Designing a minibinder for an ArsR family regulator

The target is an ArsR family transcriptional regulator, or possibly one domain of it, from Alicyclobacillaceae. Its binding site spans a helical surface and neighboring strands and loops. None of these binders was made or assayed, so all structures and outcomes are computed.

Target sequence: MFHVNETYEWLDSQGKIDVVCKALADPIRRSLLKILGEKQYFCHLDGETVNGVCVQDLSKLLKLPQSTVSRHLSILRQAGLVGHEQKGTWHYYYCRVETLKKLERWIQSMIPKDLDKEDEKANF

Starting binder, 66 residues: NPPMSEEEREIFEAVAALLAKLYRLLRSEGKGSEEVMNRWDEALLYMYDNFDEDDVDEAVDAIYAQ

Computed backbone of the complex, before any changes:
Amino acid sequence: MFHVNETYEWLDSQGKIDVVCKALADPIRRSLLKILGEKQYFCHLDGETVNGVCVQDLSKLLKLPQSTVSRHLSILRQAGLVGHEQKGTWHYYYCRVETLKKLERWIQSMIPKDLDKEDEKANF
Amino acid sequence: NPPMSEEEREIFEAVAALLAKLYRLLRSEGKGSEEVMNRWDEALLYMYDNFDEDDVDEAVDAIYAQ
Repeated sequence: MFHVNETYEWLDSQGKIDVVCKALADPIRRSLLKILGEKQYFCHLDGETVNGVCVQDLSKLLKLPQSTVSRHLSILRQAGLVGHEQKGTWHYYYCRVETLKKLERWIQSMIPKDLDKEDEKANF
Repeated sequence: NPPMSEEEREIFEAVAALLAKLYRLLRSEGKGSEEVMNRWDEALLYMYDNFDEDDVDEAVDAIYAQ
């Protein structure tokens, strides 16, 4: 009996796969995720780097109003792709890498490996 | 686009006031809990789902400006 791994059960049992895929089907949201994953954009406070980016900086980087960025961040948060952290009155957002890794594993499980062997060996 | 009805405008203003209060809680030290953030997300997306995008943008940008 093949056991469904934790990632597959999580996405399937909660309808999360649809929510995650819909959240990724937008170029602004994909750009937000890329920015949140790059250390060069992380906010600095008193010489220290936090592992995330605030709404104000995201707005400047994407040249979009804060309302637009907030809308997309809320969609990404509800899909589990983005997290939020507060330090004092300071707020920043970060990428939830675990969600993307679960999606990656789910996609990998759908790739038909056996069909590629004959084409790869043919060397045309 | 058609103007909001009186009932729609009353609902819009009530939810905008809720967003403003949630924002103040998020800015308050020790008040930015995950639950408050979830309520912010829900209220914000309700606005975009139910009202004209330009009207919602104006209201949310005004909250950020205060």

The site's helical part includes the target's Ser67, Ser70, Arg71, Ser74, Ile75, Arg77 and Gln78, and its strands carry His84, Gln86, His91 and Tyr93. Each round modifies the working design, the best binder so far, and is compared with it. All substitutions are in the binder.

Round 1 changes leucine 44 to valine in the second helix, where leucine rests against the target's Ser70. Does this compromise binding?

Result: Yes, predicted binding is weaker. Valine only grazes the target's Arg71 and Ser74, though the binder's Trp40 gains a hydrogen bond to Ser70. The shorter side chain probably fills the space less well.

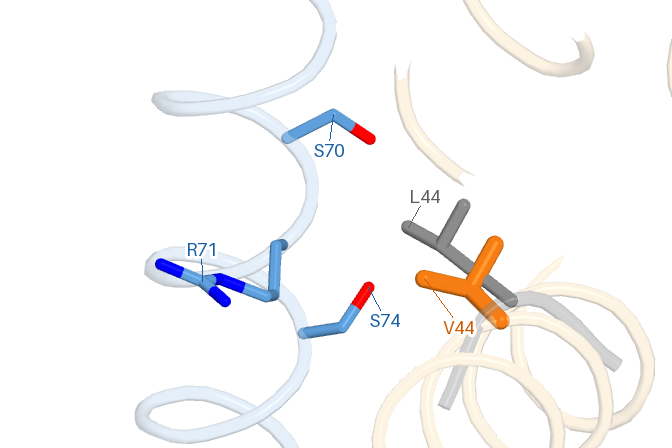
Leucine 44 to valine near the target's Ser70, Arg71 and Ser74, with the old side chain gray, the new one orange and target residues blue. In every panel, a dashed line is a polar contact in that particular model; the discussion ignores those that don't recur across predictions.

Round 2 changes glutamate 34 to aspartate, also in the second helix. The glutamate forms a salt bridge with the target's Arg77. Does the substitution affect binding?

Result: It doesn't appear to in the prediction, and Glu34 stays. Aspartate keeps the salt bridge, suggesting that charge matters more than length here.

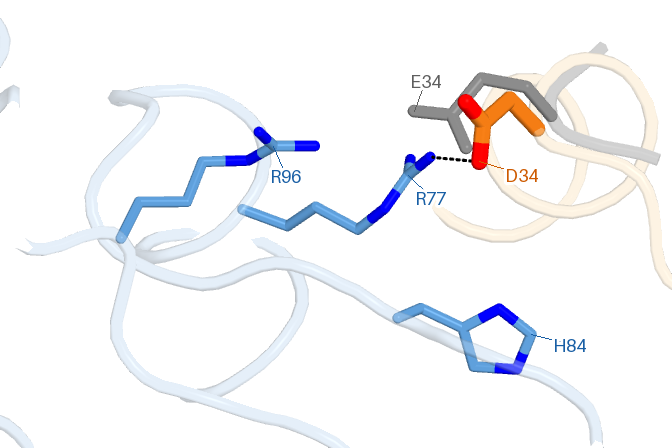
Glutamate 34 to aspartate, with the target's Arg77, His84 and Arg96.

Round 3 changes leucine 26 to methionine and asparagine 38 to aspartate. The leucine, in the first helix, touches the target's His91 and hydrogen-bonds to it through the backbone, while the asparagine, in the second, hydrogen-bonds to the target's Arg77. How does binding change?

Result: The pair boosts predicted binding, and both enter the working design. Met26 keeps those contacts and adds a backbone hydrogen bond to the target's Gln86, while Asp38 forms a salt bridge with Arg77. Either could explain the gain.

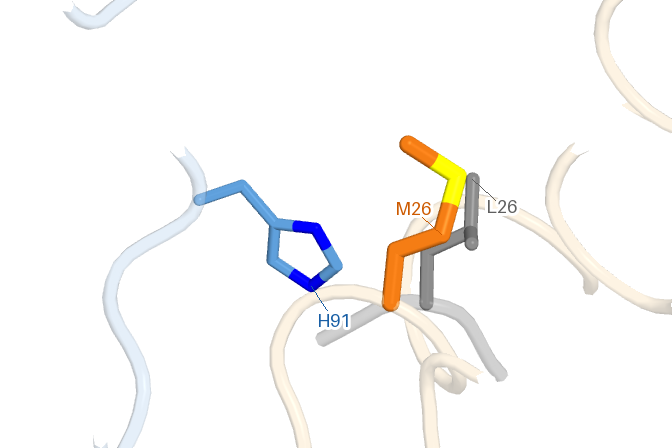
Leucine 26 to methionine, with the target's His91.

Round 4 changes methionine 37 to glutamine and aspartate 61 to glutamine. The methionine, in the second helix, lies against the target's Arg77 and His84. The aspartate, in the third, hydrogen-bonds to the side chain and backbone of the target's Ser67. Would the pair likely compromise the binder's hold?

Result: Yes, the modelled hold loosens. Gln37 adds hydrogen bonds to the target's His84 and Tyr93, but Gln61 merely touches Ser67. Losing the bonds to Ser67 may outweigh the additions, though the two effects are not separated.

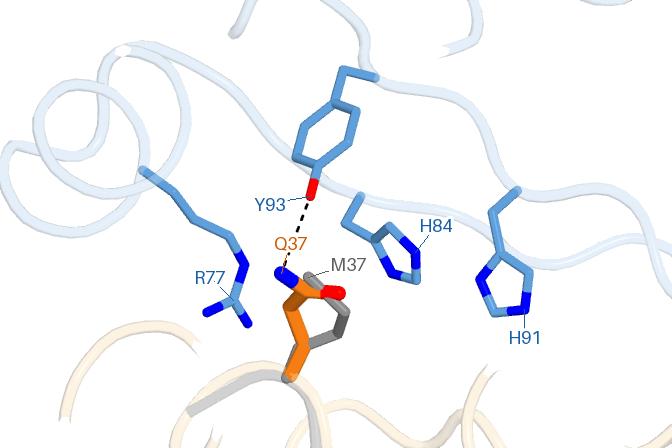
Methionine 37 to glutamine, with the target's Arg77, His84, His91 and Tyr93.

Round 5 changes glutamate 34 to tyrosine, at the position paired with the target's Arg77. Is affinity left intact?

Result: No, predicted affinity drops. Tyrosine only brushes the target's Arg77, His84 and Glu85. Since aspartate was tolerated, the missing negative charge is the likely cause.

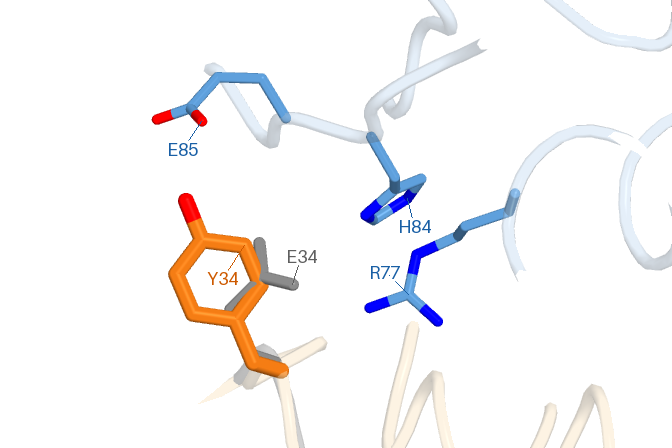
Glutamate 34 to tyrosine, with the target's Arg77, His84 and Glu85.

Round 6 changes aspartate 61 to lysine. The aspartate makes two hydrogen bonds with the target's Ser67. Is binding compromised?

Result: Yes, according to the prediction. Lysine finds no stable partner, and the binder's Tyr64 loses contact with the target's Val55. A long, positive side chain presumably cannot replace a short hydrogen-bond acceptor.

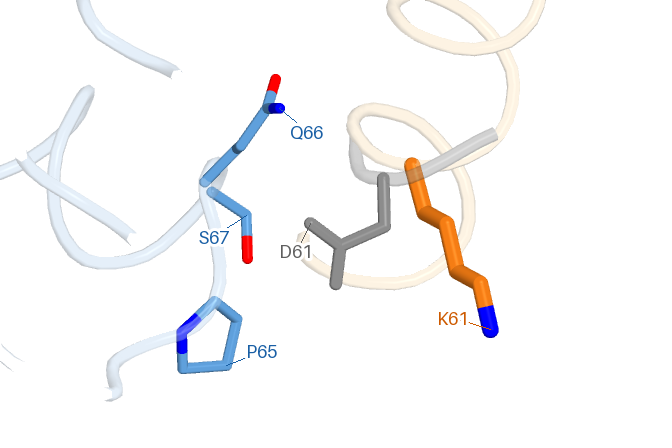
Aspartate 61 to lysine, with the target's Pro65, Gln66 and Ser67.

Round 7 changes aspartate 41 to tyrosine and leucine 44 to arginine, both in the second helix. The aspartate hydrogen-bonds to the target's Ser74, touches Gln78 and forms a salt bridge with Arg77, while the leucine meets the target's Ser70. Do these substitutions affect binding?

Result: They seem to, as predicted binding weakens sharply. The binder cannot be placed reliably, so its new contacts are unknown. Added bulk and a shift toward positive charge near the target's arginines may both contribute.

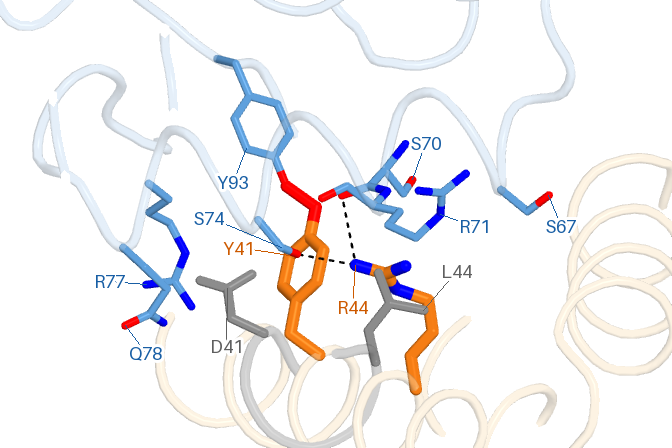
Aspartate 41 to tyrosine and leucine 44 to arginine, with target residues including Ser70, Arg71, Ser74 and Arg77.

Round 8 changes leucine 45 to isoleucine in the second helix, where leucine sits against the target's Ser74 and Ile75. What happens to binding?

Result: Computed binding erodes. Isoleucine touches the target's Ser74 and Gln78 but misses Ile75. Branching closer to the backbone probably spoils that nonpolar fit.

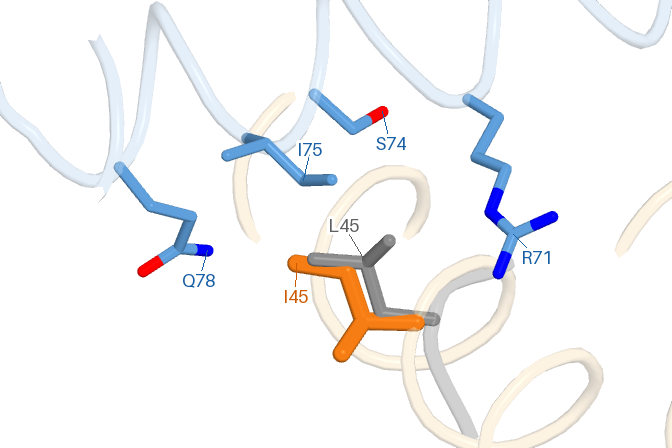
Leucine 45 to isoleucine, with the target's Arg71, Ser74, Ile75 and Gln78.

Round 9 changes methionine 26 to leucine and leucine 44 to valine. The methionine contacts the target's His91 and Gln86, and the leucine contacts Ser70. Is the hold likely to suffer?

Result: Yes, it is predicted to. Leu26 lacks the backbone bond to Gln86, and Val44 again makes only glancing contact. Valine was unfavorable alone, so this says little about position 26.

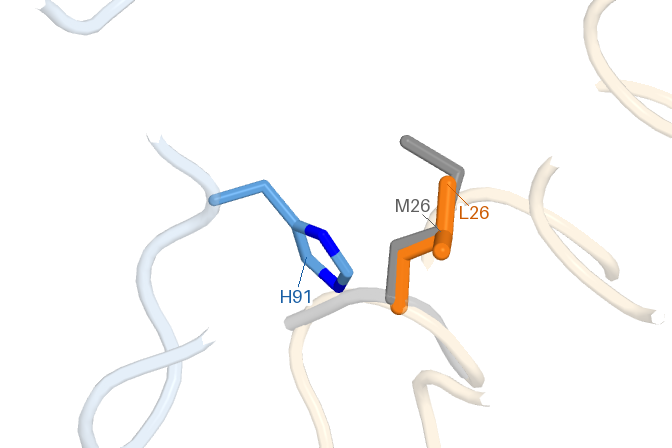
Methionine 26 to leucine, with the target's His91.

Round 10 changes aspartate 41 to glutamate. The aspartate engages the target's Ser74, Arg77 and Gln78. Does affinity stay intact?

Result: No, predicted affinity falls steeply. The salt bridge survives, but the hydrogen bond to Ser74 and the contact with Gln78 vanish, and the binder's Leu45 leaves the target's Ile75. One extra carbon apparently upsets a precise fit.

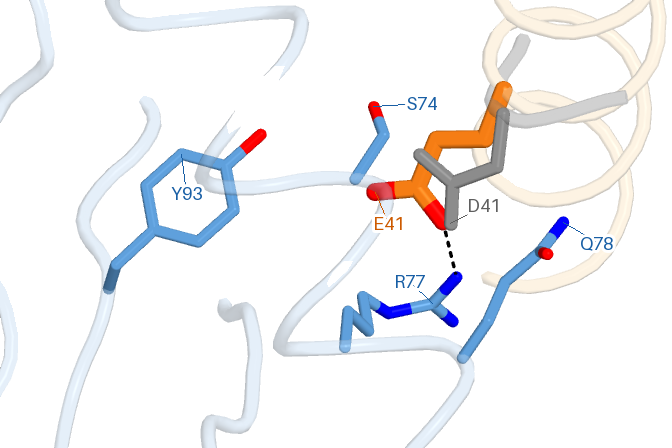
Aspartate 41 to glutamate, with the target's Ser74, Arg77, Gln78 and Tyr93.

Round 11 changes glycine 30 to threonine and methionine 37 to asparagine. The glycine, in a loop, skims the target's Gln86 and Gly88, and the methionine lies against Arg77 and His84. Does the pair compromise binding?

Result: Yes, modelled binding is poorer. Thr30 only grazes Gln86, and Asn37 hydrogen-bonds to His84 but leaves Arg77. The binder's Met26 and Gly32 lose their backbone bonds to Gln86. The loop may need glycine's flexibility, but either substitution could be responsible.

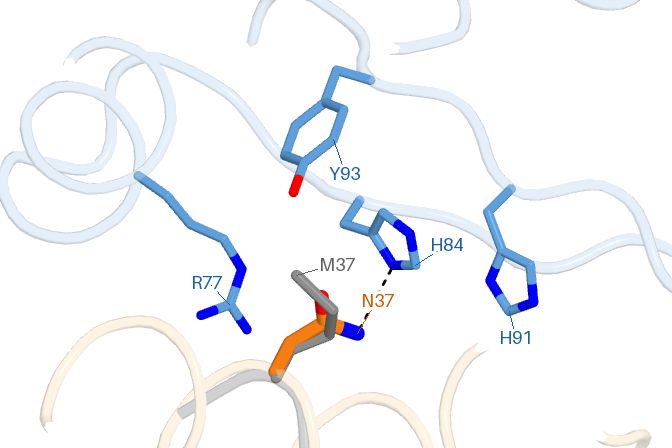
Methionine 37 to asparagine, with the target's Arg77, His84, His91 and Tyr93.

Round 12 changes leucine 44 to aspartate, at the contact with the target's Ser70. Does this affect binding?

Result: It seems to, with much weaker predicted binding and no dependable model of the complex. Together with the valine result, this suggests a need for a nonpolar side chain with leucine's reach.

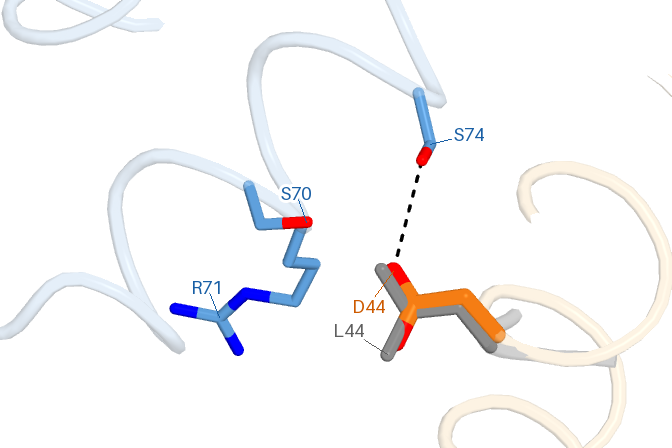
Leucine 44 to aspartate, with the target's Ser70, Arg71 and Ser74.

Round 13 changes methionine 37 to aspartate. The methionine rests on the target's Arg77 and His84. How does binding respond?

Result: Predicted binding improves, and Asp37 joins the working design. It keeps both contacts and hydrogen-bonds to His84, while the binder's Tyr23 now reaches the target's His91 and Met26 reaches His84. Closer seating against the strands may explain the gain. Glutamine and asparagine also bonded to His84, but their accompanying substitutions prevent a clean comparison.

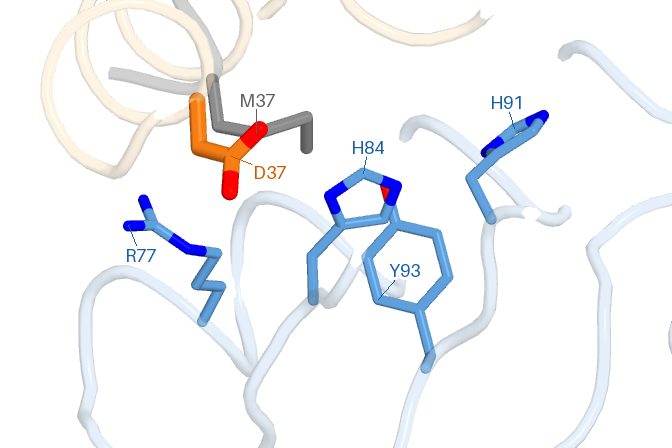
Methionine 37 to aspartate, with the target's Arg77, His84, His91 and Tyr93.

Round 14 changes aspartate 37 to tyrosine. The aspartate touches the target's Arg77 and hydrogen-bonds to His84. Would this likely compromise the hold?

Result: Unlikely, as the predicted hold tightens, and Tyr37 is carried forward. It lies across the target's Arg77, His84 and Glu85, hydrogen-bonds to the backbone of Gln86, and bonds to Arg77 through its own backbone. The binder's Arg27 and Gly30 gain hydrogen bonds to the target's Thr89 and Gln86, respectively. A broad ring with a polar tip seems to suit this junction of helix and strand.

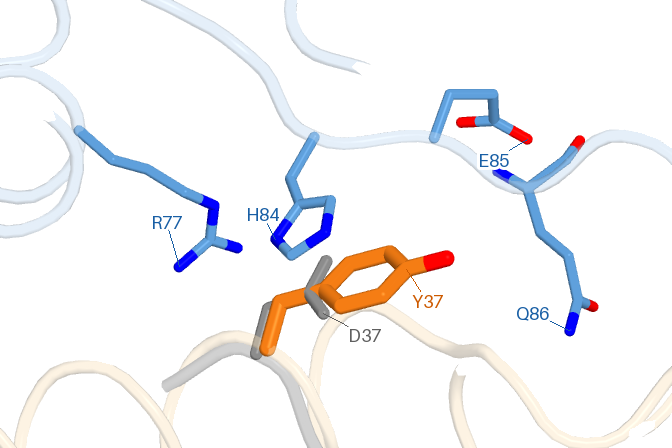
Aspartate 37 to tyrosine, with the target's Arg77, His84, Glu85 and Gln86.

Round 15 changes methionine 26 to lysine and leucine 45 to methionine. The methionine contacts the target's His84, Gln86 and His91, and the leucine contacts Ser74, Ile75 and Gln78. Is affinity preserved?

Result: No, computed affinity drops greatly. Lys26 makes only a backbone bond to His91, and Met45 shifts to the target's Arg71 and Ile75. Packing probably suffers at both positions, and neither can be singled out.

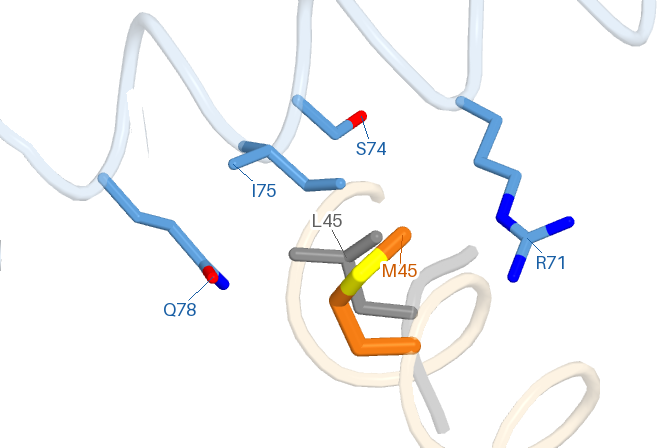
Leucine 45 to methionine, with the target's Arg71, Ser74, Ile75 and Gln78.

Round 16 changes aspartate 61 to tyrosine, at the position doubly hydrogen-bonded to the target's Ser67. Does this compromise binding?

Result: Yes, severely in the prediction, which yields no trustworthy placement of the binder. Like glutamine and lysine, tyrosine is probably too long to reproduce those bonds.

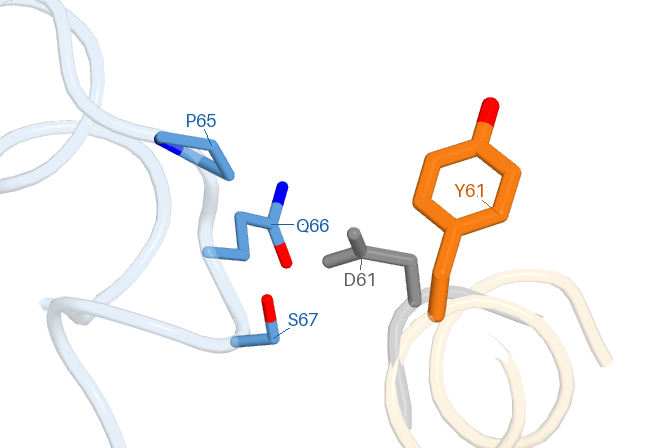
Aspartate 61 to tyrosine, with the target's Pro65, Gln66 and Ser67.

The best design overall comes from round 14 and differs from the start by Met26, Tyr37 and Asp38. It is predicted to bind far better, with a confidently modelled interface.

Final binder: NPPMSEEEREIFEAVAALLAKLYRLMRSEGKGSEEVYDRWDEALLYMYDNFDEDDVDEAVDAIYAQ

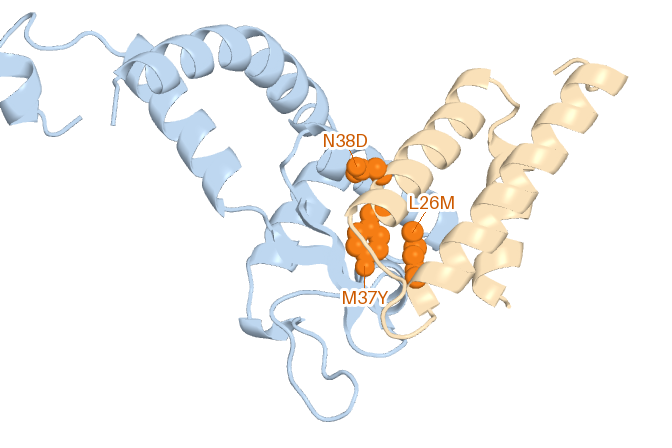
The final complex, with the target pale blue, the binder pale orange and side chains that differ from the start as orange spheres.

The predictions favor a binder that surrounds the target's Arg77 with acidic residues at 34, 38 and 41. Position 34 accepts either acid, whereas 41 prefers aspartate, which also bonds to the target's Ser74. Aspartate at 61 suits the target's Ser67, and leucines at 44 and 45 fit against its Ser70 and Ile75. Toward the strands, tyrosine is favored at 37, with Met26 and the Gly30 loop supporting it on less direct evidence. The predictions argue against losing the charge at 34, lengthening 41 or 61, putting valine or a charged residue at 44, and replacing the leucine at 45.